# Antibody Fv mutations against a ClTI-1-like trypsin inhibitor

Target, trypsin inhibitor ClTI-1-like from Syngnathinae: MKLLVLFTSILLLAVTTQQVGAQSPGNEIEPACENYGTFCPKILNPVCGSDGQTYDNECILCQINGLKNTHVKVAHKGMCDP

Starting Fv: VH: QVQLQESGPGLVKPSETLSLTCTVSGGSIDYSGYYWGWIRQPPGKGLEWIGSIDYTGPTYYNPSLKSRVTISVDTSKNQFSLKMNSMTAADTAVYYCARAIKFITSAFSGGPPPIFNYWGQGTLVTVSS VL: QSALTQPPSVSGAPGQRVAISCTGSSANIGDEDSFHWYQQLPRTAPKLLIYGGNLRASGVPDRFSGSQSGTSASLVITGLQPEDEADYFCQSYDDSDDSVVFGTGTKVTVL

A model of the two together, with the target as the first chain:
Amino acid sequence: MKLLVLFTSILLLAVTTQQVGAQSPGNEIEPACENYGTFCPKILNPVCGSDGQTYDNECILCQINGLKNTHVKVAHKGMCDP
Amino acid sequence: QVQLQESGPGLVKPSETLSLTCTVSGGSIDYSGYYWGWIRQPPGKGLEWIGSIDYTGPTYYNPSLKSRVTISVDTSKNQFSLKMNSMTAADTAVYYCARAIKFITSAFSGGPPPIFNYWGQGTLVTVSS
Amino acid sequence: QSALTQPPSVSGAPGQRVAISCTGSSANIGDEDSFHWYQQLPRTAPKLLIYGGNLRASGVPDRFSGSQSGTSASLVITGLQPEDEADYFCQSYDDSDDSVVFGTGTKVTVL
């Protein structure tokens, strides 16, 4: 009983640390790409992508994802290094 | 915090070459999200962009200065530099180094002009015999 | 050398409103969301204030606002404070030669 509990606790810690590392950072948001057509407006409303790059606006982030077959998410609104 | 510090001579003789270095600390110069630029300001006057460099090599120069300006990067020292040949009294100014945000825009159009959001303190360069 | 034209100086009493214009000389200067503004306090480096015509940089109070139309831009300071006494520069881009262009600068004096 006590030895079995010790083994399960060690396994849970290993799994949770691995999952926590794979799931951070938790603040990234899926871009709302369904709201955009083929062309993006030339409007500066920056977003910081999960790739660390600053995009002119969310529409441009979505367009680049489509063109390059990437899955960049929105890390936050604004420039990456405000 | 990213910090930029200019270094180089404060006095240059006419016709000689100015050489300035900007040391970047608190951040890395070999990151693709930025341009690194030089801007000058004659005493009591406005700002003049000299040029900018992407750390991967492409340089962009003020057309009126291009013939005598070279900007380079040394990623191993986390530095970028300005050389300006044929200095005259009209080149007396405070010289700033600055970091600009690079914007990812449409694949088929240019982006907004660079936004210089970090500046060095500036260094006065006087051209005098 | 191309420049954006600004008034050399404007002044106001504390609490008042001042506006600074920035005018490009041709259609080659700037397009939508291409104007930036910098504040330069005495004996210091410029600091980013407004970008993309109307977006405030981090930590900039909302009494600072910007707008642009065509090849012109405007910076407005409401509720003028003594610490707003500084030089202000607009910035844009000259499409004809792919260059960064700064305005001539405006000194704001708080009376």

The site spanned a target strand (Gly52 to Tyr55), neighbouring Asp56, an adjacent helix, and loops bearing Lys42, Leu44, Pro46 and Met79. HC and LC mark the binder's heavy and light chains, each numbered sequentially; residues with neither label belong to the target. Initially, HC Ile104 in CDR-H3 paired with the target backbone, and HC Phe103 lay against Leu44, Pro46, Thr54, Asp56 and Met79.

All structures and binding changes were computed by a model, not measured.

## 1. HC 101 and LC 30

With HC p.Ile101Val and LC p.Gly30Glu, the design came out ahead in the prediction and became the baseline. The smaller valine still rested on Thr54 and Met79, while LC 30 had no stable contact before or after. HC Ile104 traded packing on Thr54 for Ile64, but the contacts offered no clear explanation.

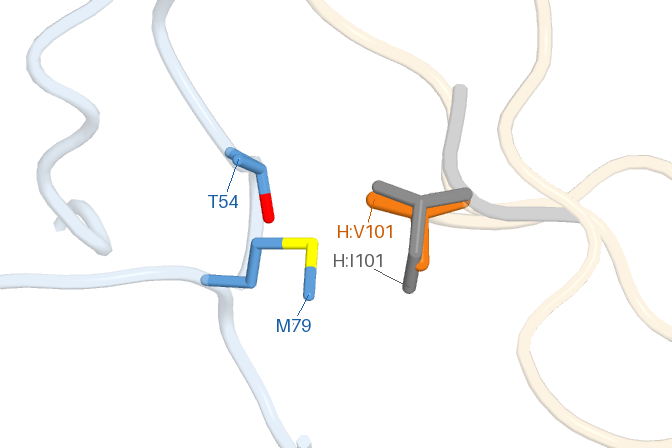
HC p.Ile101Val (old side chain gray, new orange) beside target Thr54 and Met79 (blue). The close-ups each come from a single predicted structure, whose polar contacts are dashed; the text counts only contacts that most of the models share.

## 2. HC 32 and 105

HC p.Ser32Tyr and HC p.Thr105His lowered computed binding. Tyrosine replaced a hydrogen bond to Gln53 with packing, and histidine lay against Asp56 as threonine had. These polar partners may prefer small hydroxyl side chains.

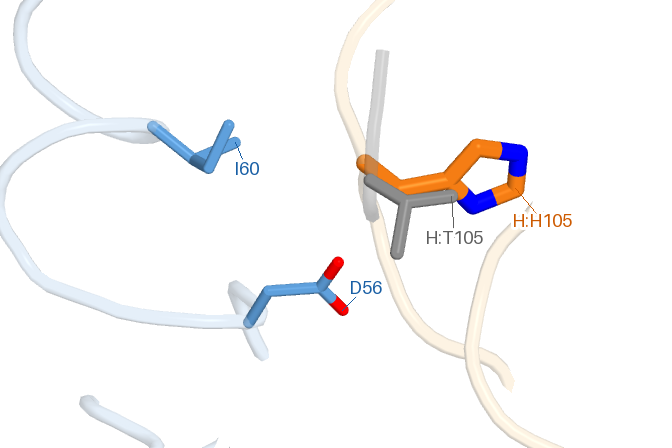
HC p.Thr105His beside Asp56 and Ile60.

## 3. HC 32 and 117

After HC p.Ser32His and HC p.Asn117His, the modelled interface deteriorated. The pose shifted and HC 32 again lost its hydrogen bond to Gln53, a plausible cost. HC 117 remained peripheral.

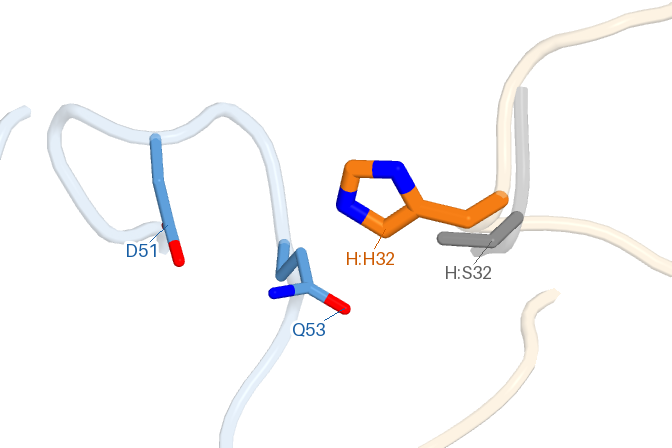
HC p.Ser32His near Asp51 and Gln53, with the old binder laid onto the new pose.

## 4. HC 31, 33, 102 and LC 55

Combining HC p.Tyr31Val, HC p.Gly33Tyr, HC p.Lys102Tyr and LC p.Leu55Val made the design far less likely to bind, by the model. It could not be placed reliably, so its contacts were unknown. Valine could not have reproduced the tyrosine side chain's hydrogen bonding to the Gly52 backbone, and the two added rings may have crowded the strand.

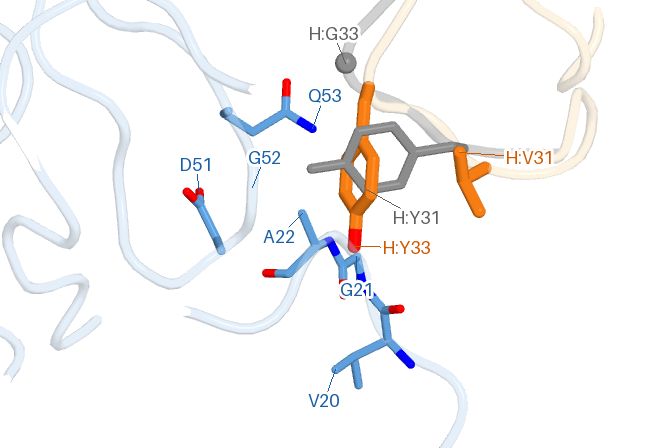
HC p.Tyr31Val and HC p.Gly33Tyr laid onto the earlier pose, near Asp51, Gly52 and Gln53.

## 5. HC 104 and LC 34

Computed binding fell sharply with HC p.Ile104Leu and LC p.Ser34Thr. Leucine kept the backbone hydrogen bond with Thr54 but lost the one with Asp56, and HC Phe103 left Met79. LC 34 lost only a glancing contact with Leu44. Isoleucine's β-branching favors an extended backbone and may have supported the strand pairing.

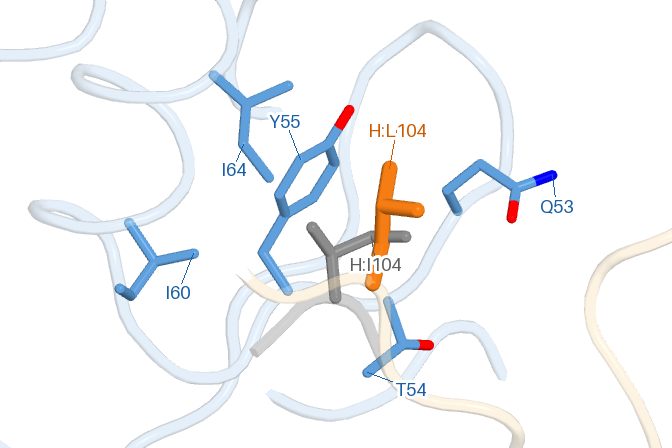
HC p.Ile104Leu beside Gln53, Thr54, Tyr55 and Ile64.

## 6. HC 34 and 103

The design with HC p.Tyr34Phe and HC p.Phe103Trp came out behind in the prediction. Tryptophan retained Leu44, Pro46 and Thr54 but gave up Asp56 and Met79, suggesting that the larger ring fitted poorly. HC 34 only grazed the target in either form.

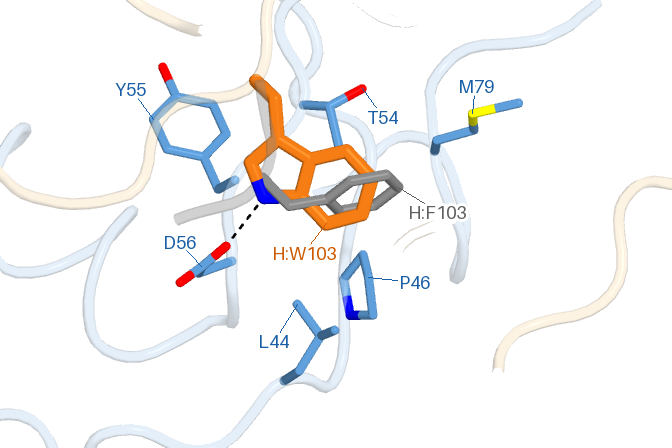
HC p.Phe103Trp among Leu44, Pro46, Thr54, Asp56 and Met79.

## 7. HC 107, LC 32 and 55

HC p.Ala107Met, LC p.Glu32Asp and LC p.Leu55Tyr were together expected to reduce affinity. The shorter aspartate no longer reached Lys42, and methionine merely brushed Leu67. Tyrosine exchanged packing on Leu44 for Asn45 and Pro46; its new hydrogen bond to Asn45 apparently did not compensate.

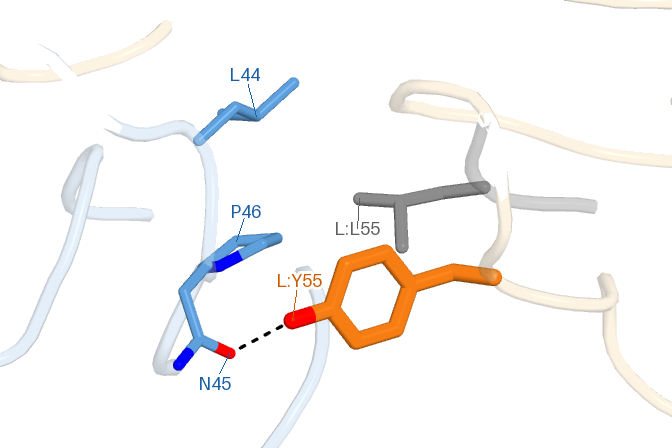
LC p.Leu55Tyr beside Leu44, Asn45 and Pro46.

## 8. HC 107, 114 and LC 33

With HC p.Ala107Ile, HC p.Pro114Lys and LC p.Asp33Asn, the modelled interface improved, and all three entered the baseline. Isoleucine settled on the helix at Gln63, Ile64 and Leu67, a surface alanine had scarcely reached. Lysine added a salt bridge to Asp56, and asparagine packed against Leu44 and hydrogen-bonded to its backbone. Any of these gains could have contributed.

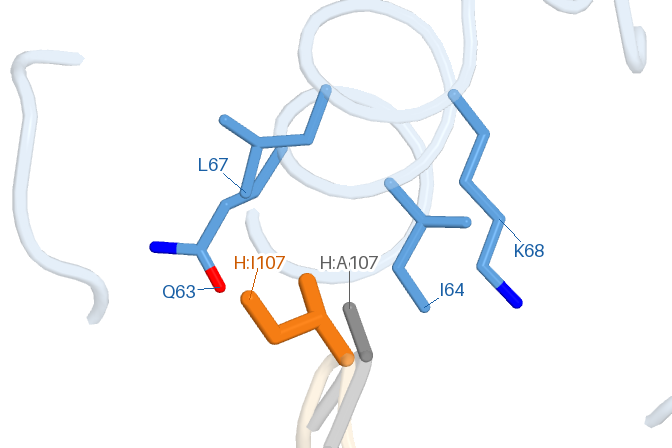
HC p.Ala107Ile beside Gln63, Ile64, Leu67 and Lys68.

## 9. HC 34, 103, LC 30 and 51

HC p.Tyr34His, HC p.Phe103Tyr, LC p.Glu30Leu and LC p.Tyr51Ser put the design far behind in the prediction. Serine lost the tyrosine's packing on Gly78 and Met79 and its hydrogen bond to the Met79 backbone. HC 103 and HC Asn117 also left Met79, so uncovering this hydrophobic residue probably mattered. The other two mutated positions had made little or no contact.

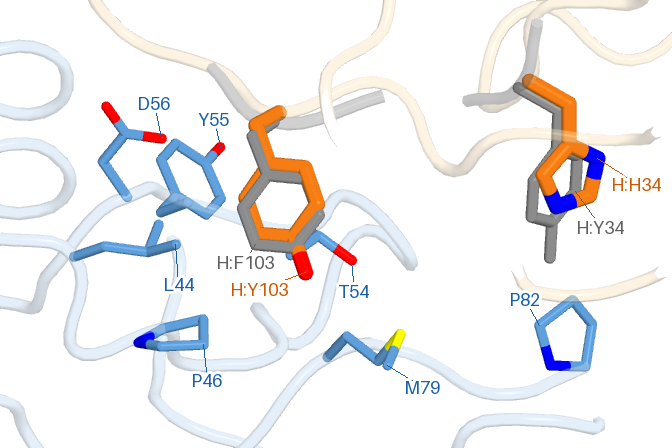
HC p.Phe103Tyr and HC p.Tyr34His with Leu44, Pro46, Thr54, Asp56 and Met79.

## 10. HC 30, 105, 109 and LC 98

Computed binding went up with HC p.Asp30Ser, HC p.Thr105Ser, HC p.Ser109Gly and LC p.Asp98Asn, and this design became the baseline. HC Ser105 hydrogen-bonded to Asp56, where the baseline's threonine had only packed. The other three had no lasting contacts, though altered charge or loop flexibility could have helped. Elsewhere, LC Tyr51 gained Pro46 and HC Ile107 lost Ile64.

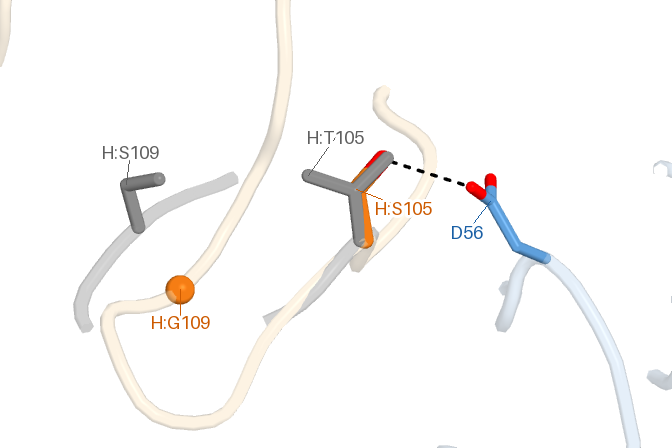
HC p.Thr105Ser and HC p.Ser109Gly shown with Asp56.

## 11. HC 101, 105, 107 and 117

HC p.Val101Phe, HC p.Ser105Ile, HC p.Ile107Tyr and HC p.Asn117Tyr were expected to reduce affinity greatly. The rings reached new residues, including Lys68 and Pro82, but hydrogen bonds from HC 105 to Asp56 and HC Tyr31 to Gly52 disappeared. Added bulk may have displaced more useful interactions.

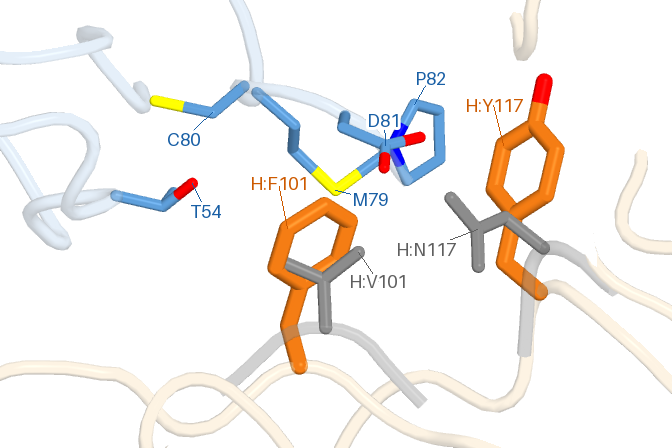
HC p.Val101Phe and HC p.Asn117Tyr near Thr54, Met79, Cys80, Asp81 and Pro82.

## 12. HC 101, 105 and LC 33

Under HC p.Val101Ile, HC p.Ser105Ala and LC p.Asn33Gln, the modelled interface deteriorated markedly. Isoleucine and glutamine kept their predecessors' contacts, but alanine, lacking a hydroxyl, touched Ile60 instead of bonding to Asp56. HC Lys114 also lost its salt bridge and HC Ile107 left the helix, suggesting a wider disturbance of CDR-H3.

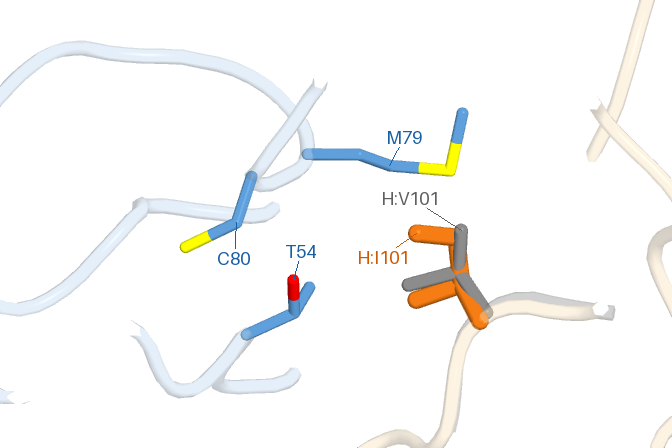
HC p.Val101Ile beside Thr54, Met79 and Cys80.

## 13. HC 103, 104 and 106

A design carrying HC p.Phe103Glu, HC p.Ile104Phe and HC p.Ser106Asn was much less likely to bind, by the model. No trustworthy arrangement of the complex emerged. Glutamate would have brought a negative charge onto a largely hydrophobic patch beside Asp56, and phenylalanine may have upset the strand pairing.

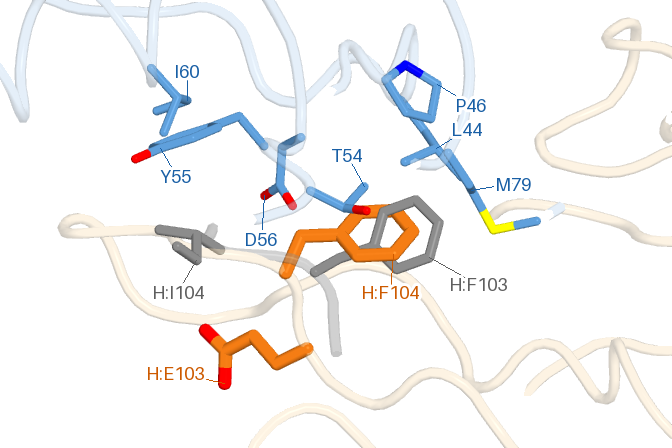
HC p.Ile104Phe and HC p.Phe103Glu with Leu44, Pro46, Tyr55, Asp56 and Met79.

## 14. LC 51, 55 and 95

LC p.Tyr51Phe, LC p.Leu55Phe and LC p.Asp95Arg sent computed binding down steeply. Without its hydroxyl, LC 51 still packed against Met79 but lost the hydrogen bond, along with Pro46 and Gly78. The charge reversal removed a salt bridge to Lys42, while LC 55 stayed on Pro46. The losses at either position could explain the drop.

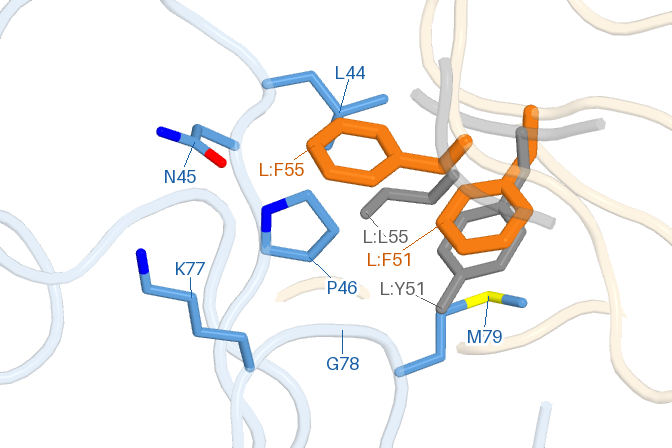
LC p.Tyr51Phe and LC p.Leu55Phe near Pro46, Gly78 and Met79.

## 15. HC 106 and 112

HC p.Ser106Gly and HC p.Pro112Ile left the prediction essentially unchanged and were not retained. Before and after, HC 106 only skimmed Ile60 and Ile64, and HC 112 had no stable contact, so little seemed to depend on these side chains.

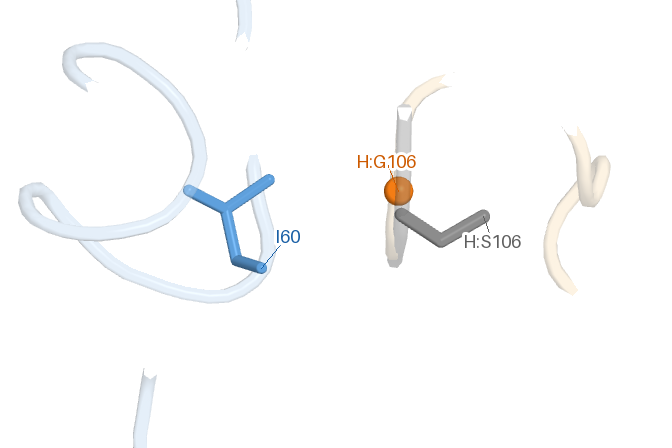
HC p.Ser106Gly beside Ile60.

## 16. HC 102 and LC 51

With HC p.Lys102Glu and LC p.Tyr51Ile, the design fell behind in the prediction. Isoleucine preserved packing on Met79, but neither the hydrogen bond nor the contacts with Pro46 and Gly78, again suggesting a preference for tyrosine. HC 102 remained marginal at Thr54.

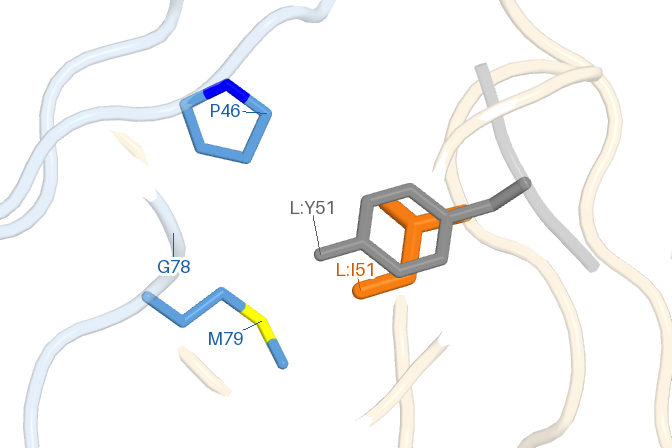
LC p.Tyr51Ile beside Pro46, Gly78 and Met79.

## 17. LC 31, 33, 55 and 95

Computed binding held about level with LC p.Asp31Gly, LC p.Asn33Pro, LC p.Leu55Lys and LC p.Asp95Glu, so the baseline stood. LC 31 lost its salt bridge to Lys42, LC 33 let go of Leu44, and LC 55 moved from Pro46 to Asn45. LC Glu95 maintained the other bridge to Lys42, which may have sufficed.

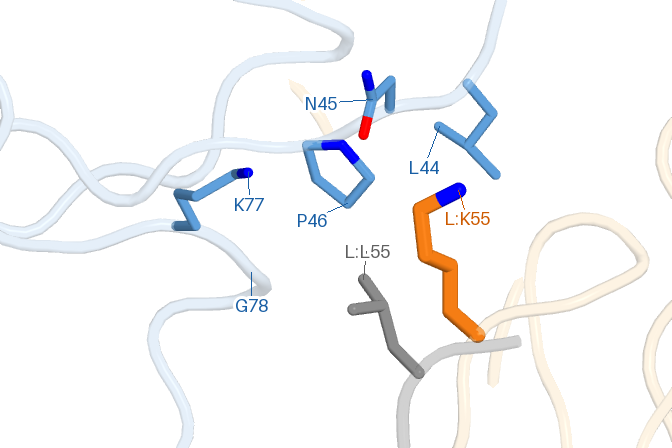
LC p.Leu55Lys beside Leu44, Asn45 and Pro46.

## What the predictions favored

Design 10 was the best overall, far ahead of the start in the prediction, and combined the mutations of designs 1, 8 and 10.

Final Fv: VH: QVQLQESGPGLVKPSETLSLTCTVSGGSISYSGYYWGWIRQPPGKGLEWIGSIDYTGPTYYNPSLKSRVTISVDTSKNQFSLKMNSMTAADTAVYYCARAVKFISSIFGGGPPKIFNYWGQGTLVTVSS VL: QSALTQPPSVSGAPGQRVAISCTGSSANIEDENSFHWYQQLPRTAPKLLIYGGNLRASGVPDRFSGSQSGTSASLVITGLQPEDEADYFCQSYDDSDNSVVFGTGTKVTVL

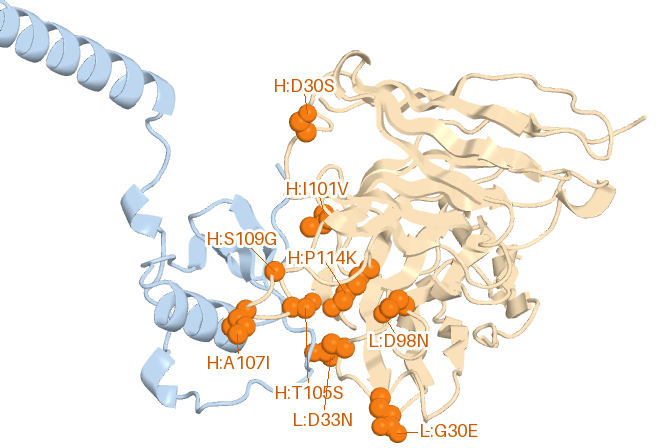
The whole final complex, with the target pale blue, the binder pale orange and mutated side chains as orange spheres.

Because mutations always came in groups, preferences at single positions were inferred. The predictions favored a hydrophobic CDR-H3 core: compact HC Val101 on Thr54 and Met79, HC Phe103 spanning Leu44, Pro46 and Met79, and β-branched HC Ile104 paired with the target strand. Around it, they favored a small hydroxyl at HC 105 and a positive charge at HC 114 for Asp56, and a branched aliphatic residue at HC 107 for the helix. Tyrosines at HC 31 and LC 51 suited the backbone at Gly52 and Met79, respectively, and an acid at LC 95 suited Lys42.

They disfavored designs that replaced HC Phe103, HC Ile104 or LC Tyr51, put rings at HC 32, removed the HC 105 hydroxyl or reversed the charge at LC 95. Larger side chains were no substitute in the model for covering Met79 and giving Asp56 polar partners.